Student: An aspartate in a loop of the arginine repressor from Planctomycetota stands out at this site, meeting our minibinder with both backbone and side chain.

The target sequence: MAAKEDRQAAIRRLVAEGTVATQAQMRKALKARGMAVDQSTLSRDFIELGIRKVAGKYIVDAVVAPPVGDVDLSALVVRWTTCGPHQIVMHTTIGQAQGVSIAIDQKAEPAIVATLAGDDTILVLTKSRRSQAVVLRRLAQWFGDKHEA

The starting binder: SYEAKAENLEEALRTMSDDKEELKREAKIRKKFIKSFERYIERIADEDPKLRKMKMKLLGLAMKIRNEEAKRIAQ

The two are predicted to dock like this:
């Protein structure tokens, strides 16, 4: 999408210039450039670009940016282990838990109750040891054998 | 979606172990996870009041998990 790419490039430039300190100021600056955007769209742009605020200034933080394009997700998964019959704890490289969790959710595996993702850690929830065993096999199929007994 | 994240956190409340020793081990792992989750949430820009309210709701649910674990362990 040329419009989205142009908007996100402008956002990166404005962040680098350091002249914008709020989303309201960012929306105004984008509107002046012909790129009017609502608040929720801008918030998604910030998430996609990895922008956060430190000491009143916007910076690009690669840790919060989700993977883009043809990323080998198995390379981002470090290991997993179980903790009781209801939890599988997955560790990813820093900043990649959200993207890996989305990929897991897209598999629509019925044995997975839910996933919880932080910045480098995912909890995969199961209702029983039997369901957990199914999910452990699926994770090995999807990401390679990284089960840490 | 952030609504799906909230639903998933509520499901964690429903999947806690009934066995106290197992629950203590689960709680240690959840504490580590919650720190990872807090780091993620803290990095989301939130000048939008609706997004700020959503961040507060998600952090509140994470705290509810910790509080419920502590309550059950103390029983």
């Amino acid at each position: 999408m040329a419009a989205k790419e142009d908007r996100q490039a402008a956002i990166r430039r404005l962040v680098a210039e350091g002249t914008v300190a709020t989303q309201a100021q960012m929306r105004k600056a984008l509107k002046a450039r012909g790129m009017a955007v609502d608040q929720s769209t801008l918030s998604r742009d910030f998430i996609e670009l990895g922008i956060r605020k430190v000491a009143g200034k916007y910076i690009v933080d690669a840790v919060v940016a989700p993977p883009v394009g043809d990323v080998d997700l198995s390379a981002l998964v470090v290991r997993w282990t179980t903790c009781g019959p209801h939890q599988i704890v997955m560790h990813t490289t820093i900043g990649q838990a959200q993207g890996v969790s989305i990929a897991i959710d897209q598999k629509a595996e019925p044995a997975i109750v839910a996933t919880l993702a932080g910045d480098d850690t995912i909890l995969v929830l199961t209702k029983s040891r039997r369901s957990q065993a199914v999910v452990l096999r699926r994770l090995a199929q999807w990401f390679g054998d990284k089960h840490e007994a | 979606s952030y609504e799906a994240k909230a639903e998933n956190l509520e499901e964690a409340l429903r999947t806690m172990s009934d066995d106290k020793e197992e629950l203590k081990r689960e709680a240690k792992i959840r504490k580590k996870f919650i720190k990872s989750f807090e780091r993620y949430i803290e990095r989301i820009a939130d000048e939008d009041p609706k997004l700020r309210k959503m961040k507060m709701k998600l952090l509140g649910l994470a705290m509810k998990i910790r509080n419920e674990e502590a309550k059950r362990i103390a029983q």

What holds that aspartate?

Tutor: Target D119 hydrogen-bonds with binder S36 and forms a salt bridge with binder R39, both on the second helix. Every structure and outcome here is computed, and none is experimentally tested. Each mutant is built on, and compared with, the best design so far, called the reference. Mutations are always in the binder.

Student: Y2 grazes target I47, Y40 lies against Q98, G118 and D119, and R43 meets R52, V63 and D61. Is weaker binding expected with Y2L, Y40F and R43L?

Tutor: Yes, much weaker binding is predicted. No reliable pose emerges. Losing the salt bridge to target D61 may contribute.

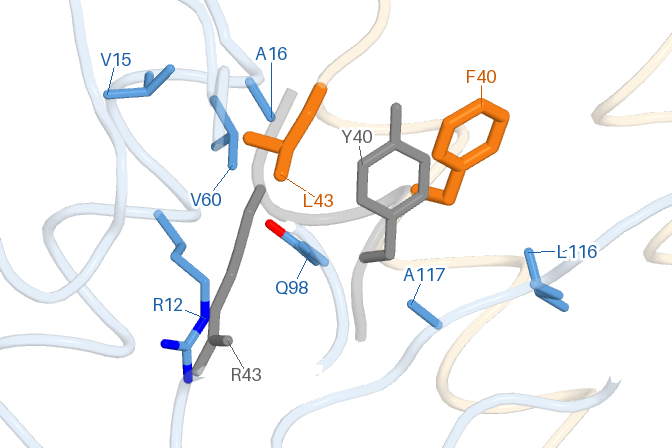
Y40F and R43L, old side chains gray and new orange, with target residues including Q98, L116 and A117 in blue. Here and below, any dashes link polar atoms that lie close in one sampled model; the text counts only contacts that most of the models share.

Student: E26 rests on target Q87, and F37 brushes A117 and G118. Do E26T and F37Y, with R43D at that salt bridge, favour binding?

Tutor: They are predicted to disfavour it strongly. The binder's placement becomes uncertain, and the new aspartate might repel target D61.

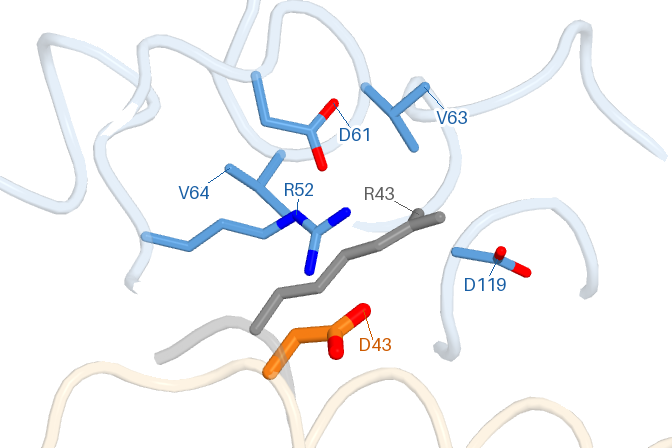
R43D overlaid on the earlier pose, near target R52, D61 and V63.

Student: L9, on the first helix, leans on target L116, and R30 hydrogen-bonds to Q87. Is complex formation favoured by L9Y and R30A?

Tutor: Heavily disfavoured in the model, with no dependable pose. Alanine cannot keep that hydrogen bond, and tyrosine may crowd the leucine's space.

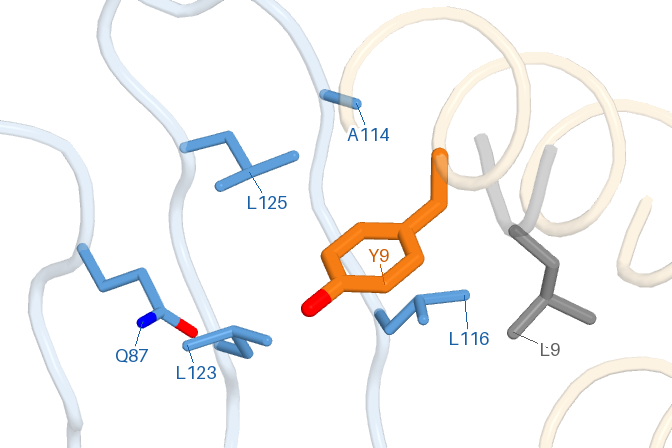
L9Y near target Q87, L116 and L125.

Student: N8 contacts target A114 and the T115 backbone, E26 touches Q87, and L51, on the third helix, has no steady partner. Should I expect N8Y, E26A and L51E to boost binding?

Tutor: Yes, a boost is expected, and this becomes the reference. The pose shifts, with Y8 lying against target H86, V113, L125 and T126 and hydrogen-bonding to the H86 and T126 backbones. Binder R25 also reaches the target's T82 backbone. The ring may help by burying surface, but no mutation is isolated.

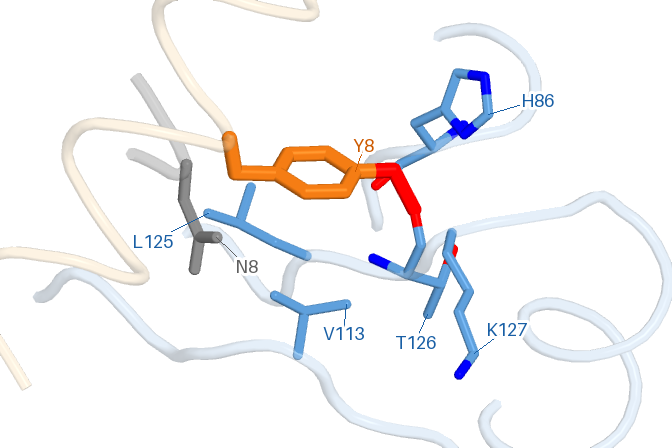
N8Y, with the old binder overlaid on the new pose, near target H86, V113 and L125.

Student: F33 nestles against target L116, A117, T121 and L123, while loop residue A45 skims Q23 and its surroundings. Is the binder improved by F33I and A45L, with Y8E replacing that new ring?

Tutor: It appears not; predicted binding worsens greatly. No pose is trustworthy. Branched isoleucine may fit poorly where a flat ring lay.

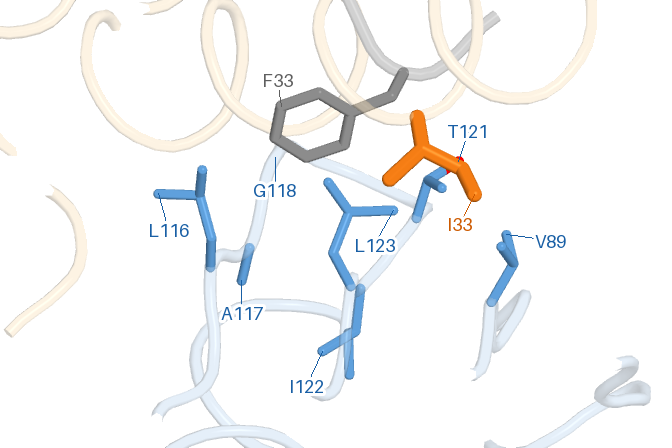
F33I overlaid on the earlier pose, near target L116, T121 and L123.

Student: F33 occupies that patch, R43 now touches target R52 and V64, and E47 touches Q23. Do F33Y, R43V and E47W push affinity up or down?

Tutor: Far down, by prediction, without a settled pose. Burying tyrosine's hydroxyl among leucines could be costly, though either other mutation might be responsible.

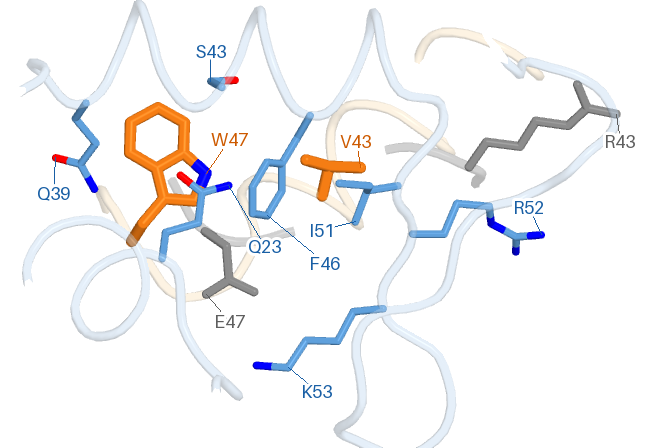
E47W and R43V near target Q23, F46 and R52.

Student: A4 has no lasting contact, and E47 rests on target Q23. Would weaker binding be expected with A4Q and E47Q?

Tutor: Yes, weaker binding is predicted. Q4 grazes target V113 and Q47 still touches Q23, while binder Y8 loses target H86. Removing a negative charge near target K53 might matter.

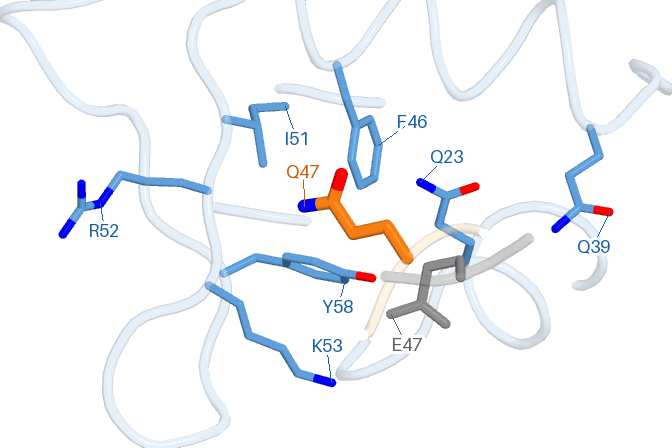
E47Q near target Q23, K53 and Y58.

Student: Y8 sits against target H86 and V113, and L58 just reaches L116. Comment on whether Y8R and L58N favour binding.

Tutor: They strongly disfavour it in the model. The binder sits differently, and neither new residue holds a contact. A polar replacement for L58 may disturb packing between the binder's helices.

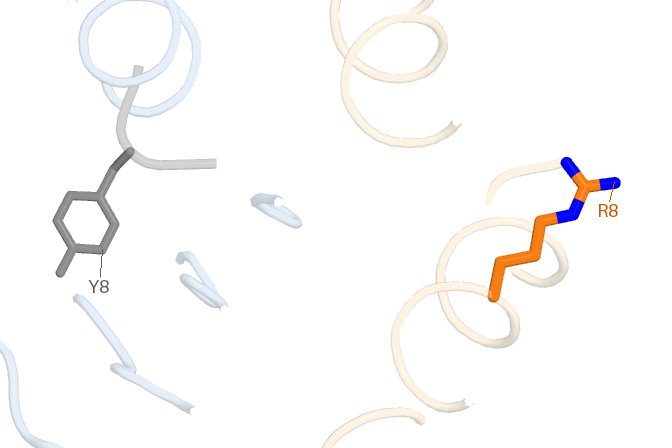
Y8R, with the old binder overlaid on the new pose and no target residue near enough to draw.

Student: Y8N changes that same ring, E47L changes the contact with target Q23, and R66L changes a residue without a partner. Is complex formation favoured?

Tutor: Greatly disfavoured, the prediction says, and no clear pose forms. The starting binder accommodates N8, so suspicion falls more on the leucines or the combination.

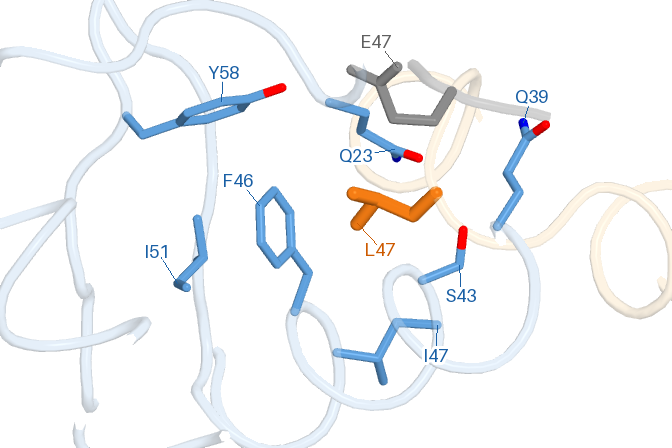
E47L near target Q23, F46 and Y58.

Student: K32 lies on target H91, with Y8 still on H86 and E47 on Q23. Should I expect a boost from Y8M, K32E and E47M?

Tutor: No, expect a decline. The binder adopts another pose, where none of the three keeps a contact. The contacts cannot tell us which mutation moves it.

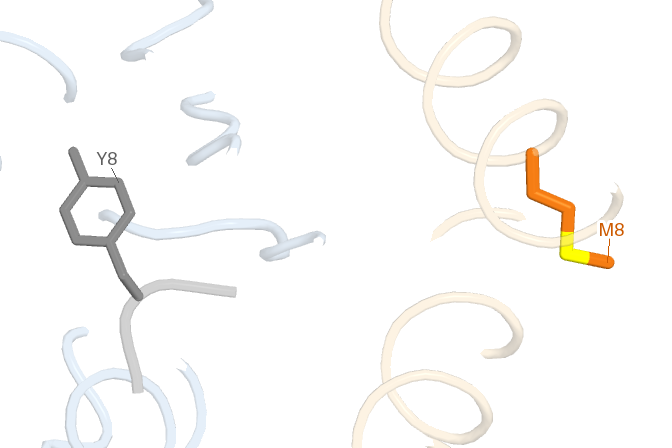
Y8M, with the old binder overlaid on the new pose and no target residue within drawing range.

Student: Y8 touches target H86, R43 touches V64, and A45 skims Q23. Is the binder improved by Y8W, R43M and A45P?

Tutor: It appears not; modelled binding is far worse. The pose is unresolved. Proline may constrain the loop, and both other mutations alter existing contacts.

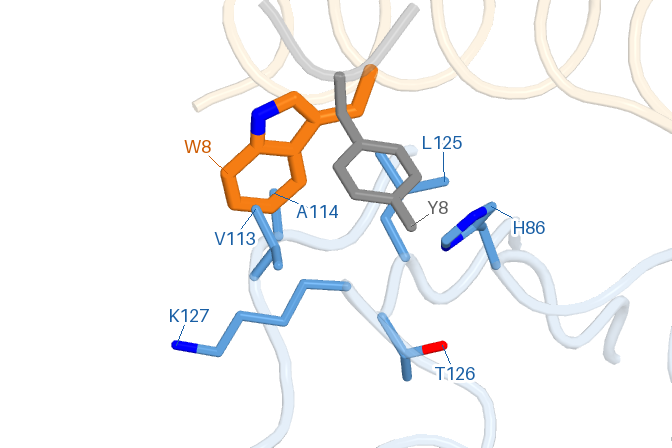
Y8W overlaid on the earlier pose, near target H86, V113 and L125.

Student: R25 hydrogen-bonds to target T81 and the T82 backbone, D48 touches Q39, and E42 has no partner. Which way do R25K, E42P and D48A push affinity?

Tutor: Sharply down, as computed. None of the new residues holds a contact. Lysine lacks arginine's forked hydrogen-bonding group, and proline probably distorts the second helix.

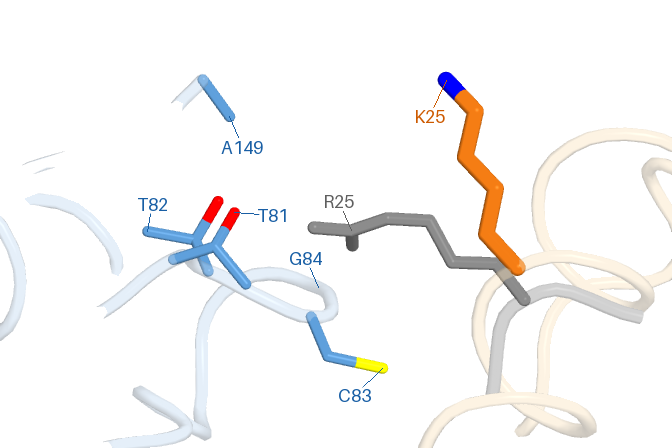
R25K near target T81, T82 and C83.

Student: Y8 meets target H86, R30 bonds to Q87, and F33 covers L123. Is weaker binding predicted with Y8R, R30S and F33W?

Tutor: Yes, far weaker binding is expected, with no convincing pose. Serine is probably too short to reach target Q87, and tryptophan may be too large for the phenylalanine's site.

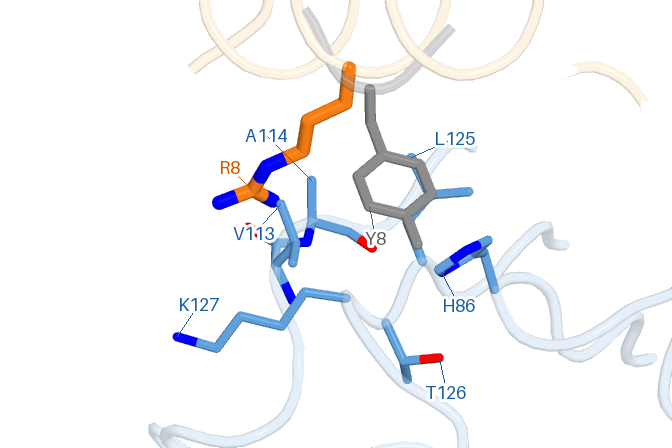
Y8R overlaid on the earlier pose, near target H86, L125 and K127.

Student: With F33 on target L123, R43 on V64 and A45 beside Q23, do F33Y, R43F and A45V favour binding?

Tutor: They are predicted to disfavour it severely. As with every F33 replacement so far, the pose is uncertain. That suggests a snug phenylalanine site, although F33 never changes alone.

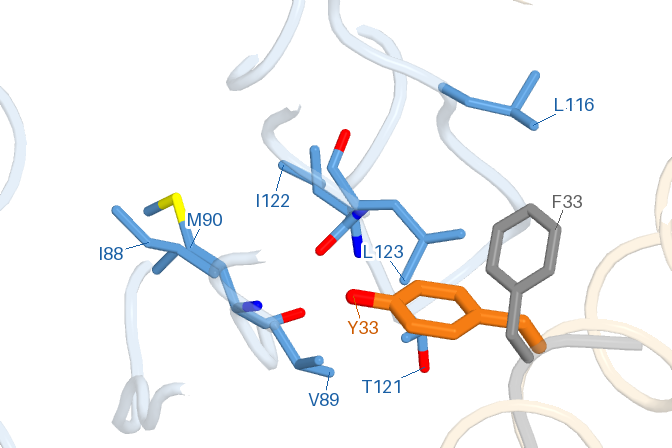
F33Y overlaid on the earlier pose, near target V89, L116 and L123.

Student: K5 bonds to the target's T115 backbone, R39 pairs with D119 and D120, and E47 touches Q23. Is complex formation favoured by K5R, R39K and E47Q?

Tutor: Disfavoured, in the model. In a shifted pose, R5 keeps its bond and adds packing, but Q47 disengages and K39 loses the bridge to target D120. Arginine's broad tip may span the aspartates better.

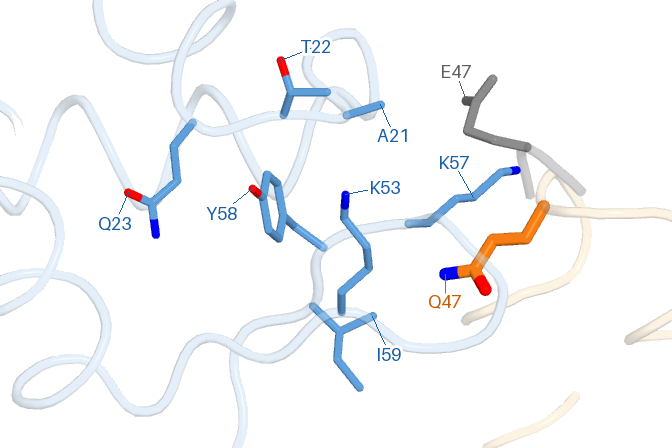
E47Q near target Q23, K53 and Y58.

Student: A26 brushes target C83, and Y40 lies on Q98, G118 and D119. Should I expect A26E and Y40G to boost binding?

Tutor: Yes, a boost is predicted, and both carry forward. E26 rests on target C83 and hydrogen-bonds to the G84 backbone, while G40 only grazes the ring's former partners. The glutamate's gains may outweigh that loss.

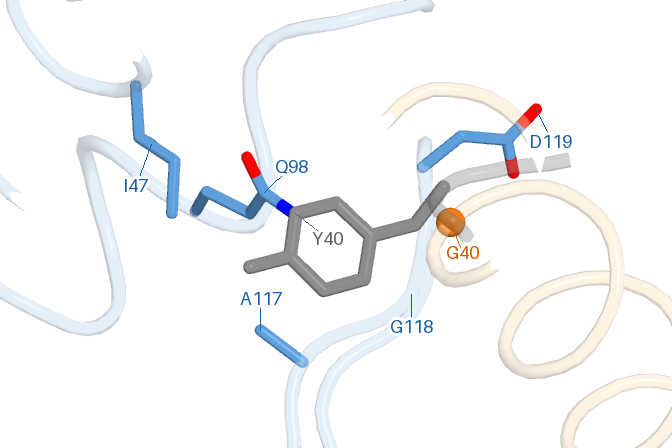
Y40G near target Q98, G118 and D119.

Student: Y8 now touches target V113, L125 and K127, and its backbone bonds to Q87. G40 makes little contact and A70 none. Is the binder improved by Y8G, G40Y and A70M?

Tutor: It appears so; predicted binding improves, making this the reference. Y40 regains target Q98 and G118, G8 skims Q87 and L125, and M70 has no partner. Binder T15 gains a hydrogen bond to target H86. Restored packing may help, and a ring at position 8 is evidently dispensable.

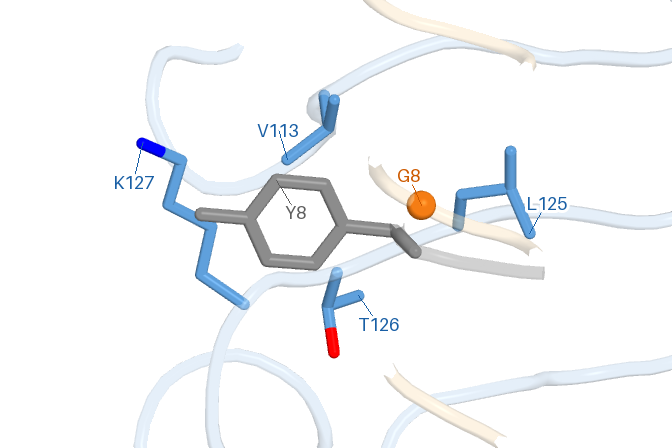
Y8G near target V113, L125 and K127.

Student: R30 bonds to target Q87, R43 lies near the like-charged R52, and Q75 is unengaged. Do R30W, R43K and Q75S push affinity up or down?

Tutor: Far down, by prediction. W30 presses against target C83, Q87 and L123 without the hydrogen bond. The pose shifts and binder K5 and E11 lose contacts, so the bulky ring may displace the first helix.

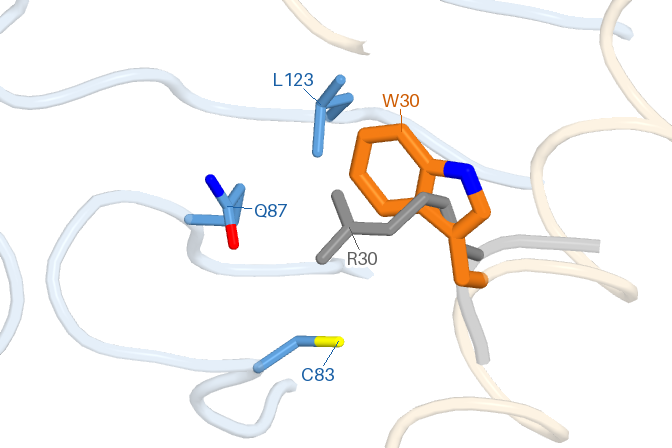
R30W near target C83, Q87 and L123.

Student: Neither E21 nor K71 has a steady partner, while R30 holds target Q87. Would weaker binding be expected with E21K, R30W and K71R?

Tutor: Yes, weaker binding is predicted. W30 makes the same contacts, and binder K5 and E11 again lose theirs. The repetition points toward tryptophan without isolating it.

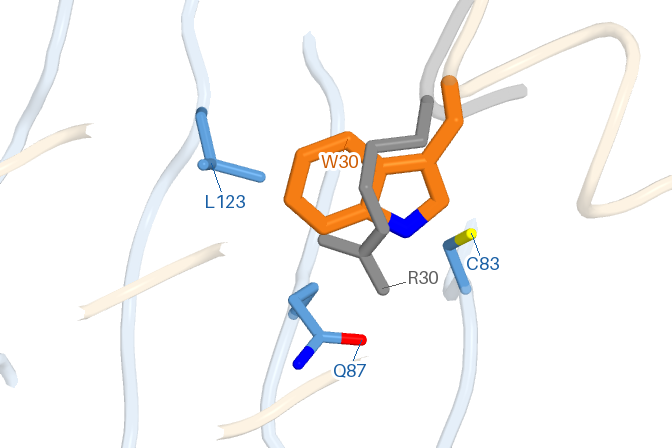
R30W beside target C83, Q87 and L123.

Student: Which design comes out best, and what does this target want?

Tutor: The best differs from the start by N8G, L51E and A70M, and is predicted to bind far better, with a confidently modelled interface.

Its sequence: SYEAKAEGLEEALRTMSDDKEELKREAKIRKKFIKSFERYIERIADEDPKERKMKMKLLGLAMKIRNEEMKRIAQ

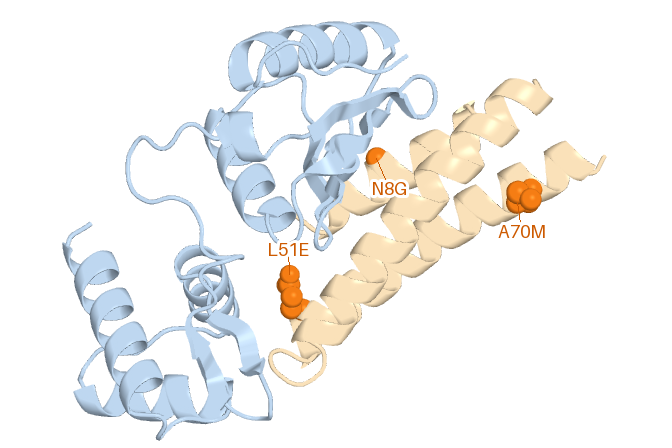
The final complex, target pale blue and binder pale orange, with side chains differing from the start as orange spheres.

Tutor: The predictions favour an interface carried by the binder's second helix. Its nonpolar centre is I29, F33 and F37, covering target V89, L116 and L123. At one end, small polar S36 and positive R39 hold target D119 and D120, with Y40 against Q98. At the other, the long arginines R25 and R30 hydrogen-bond to target T81, T82 and Q87. From the first helix, E11 and T15 meet target H86, while position 8 can do without a side chain.

They also favour keeping binder R43 and E47, though the final contacts do not explain why. Avoid replacing F33, trading R25 or R39 for lysine, putting tryptophan or a small residue at position 30, and adding proline near the second helix's end. Each lesson remains an inference, since every mutant combines several mutations.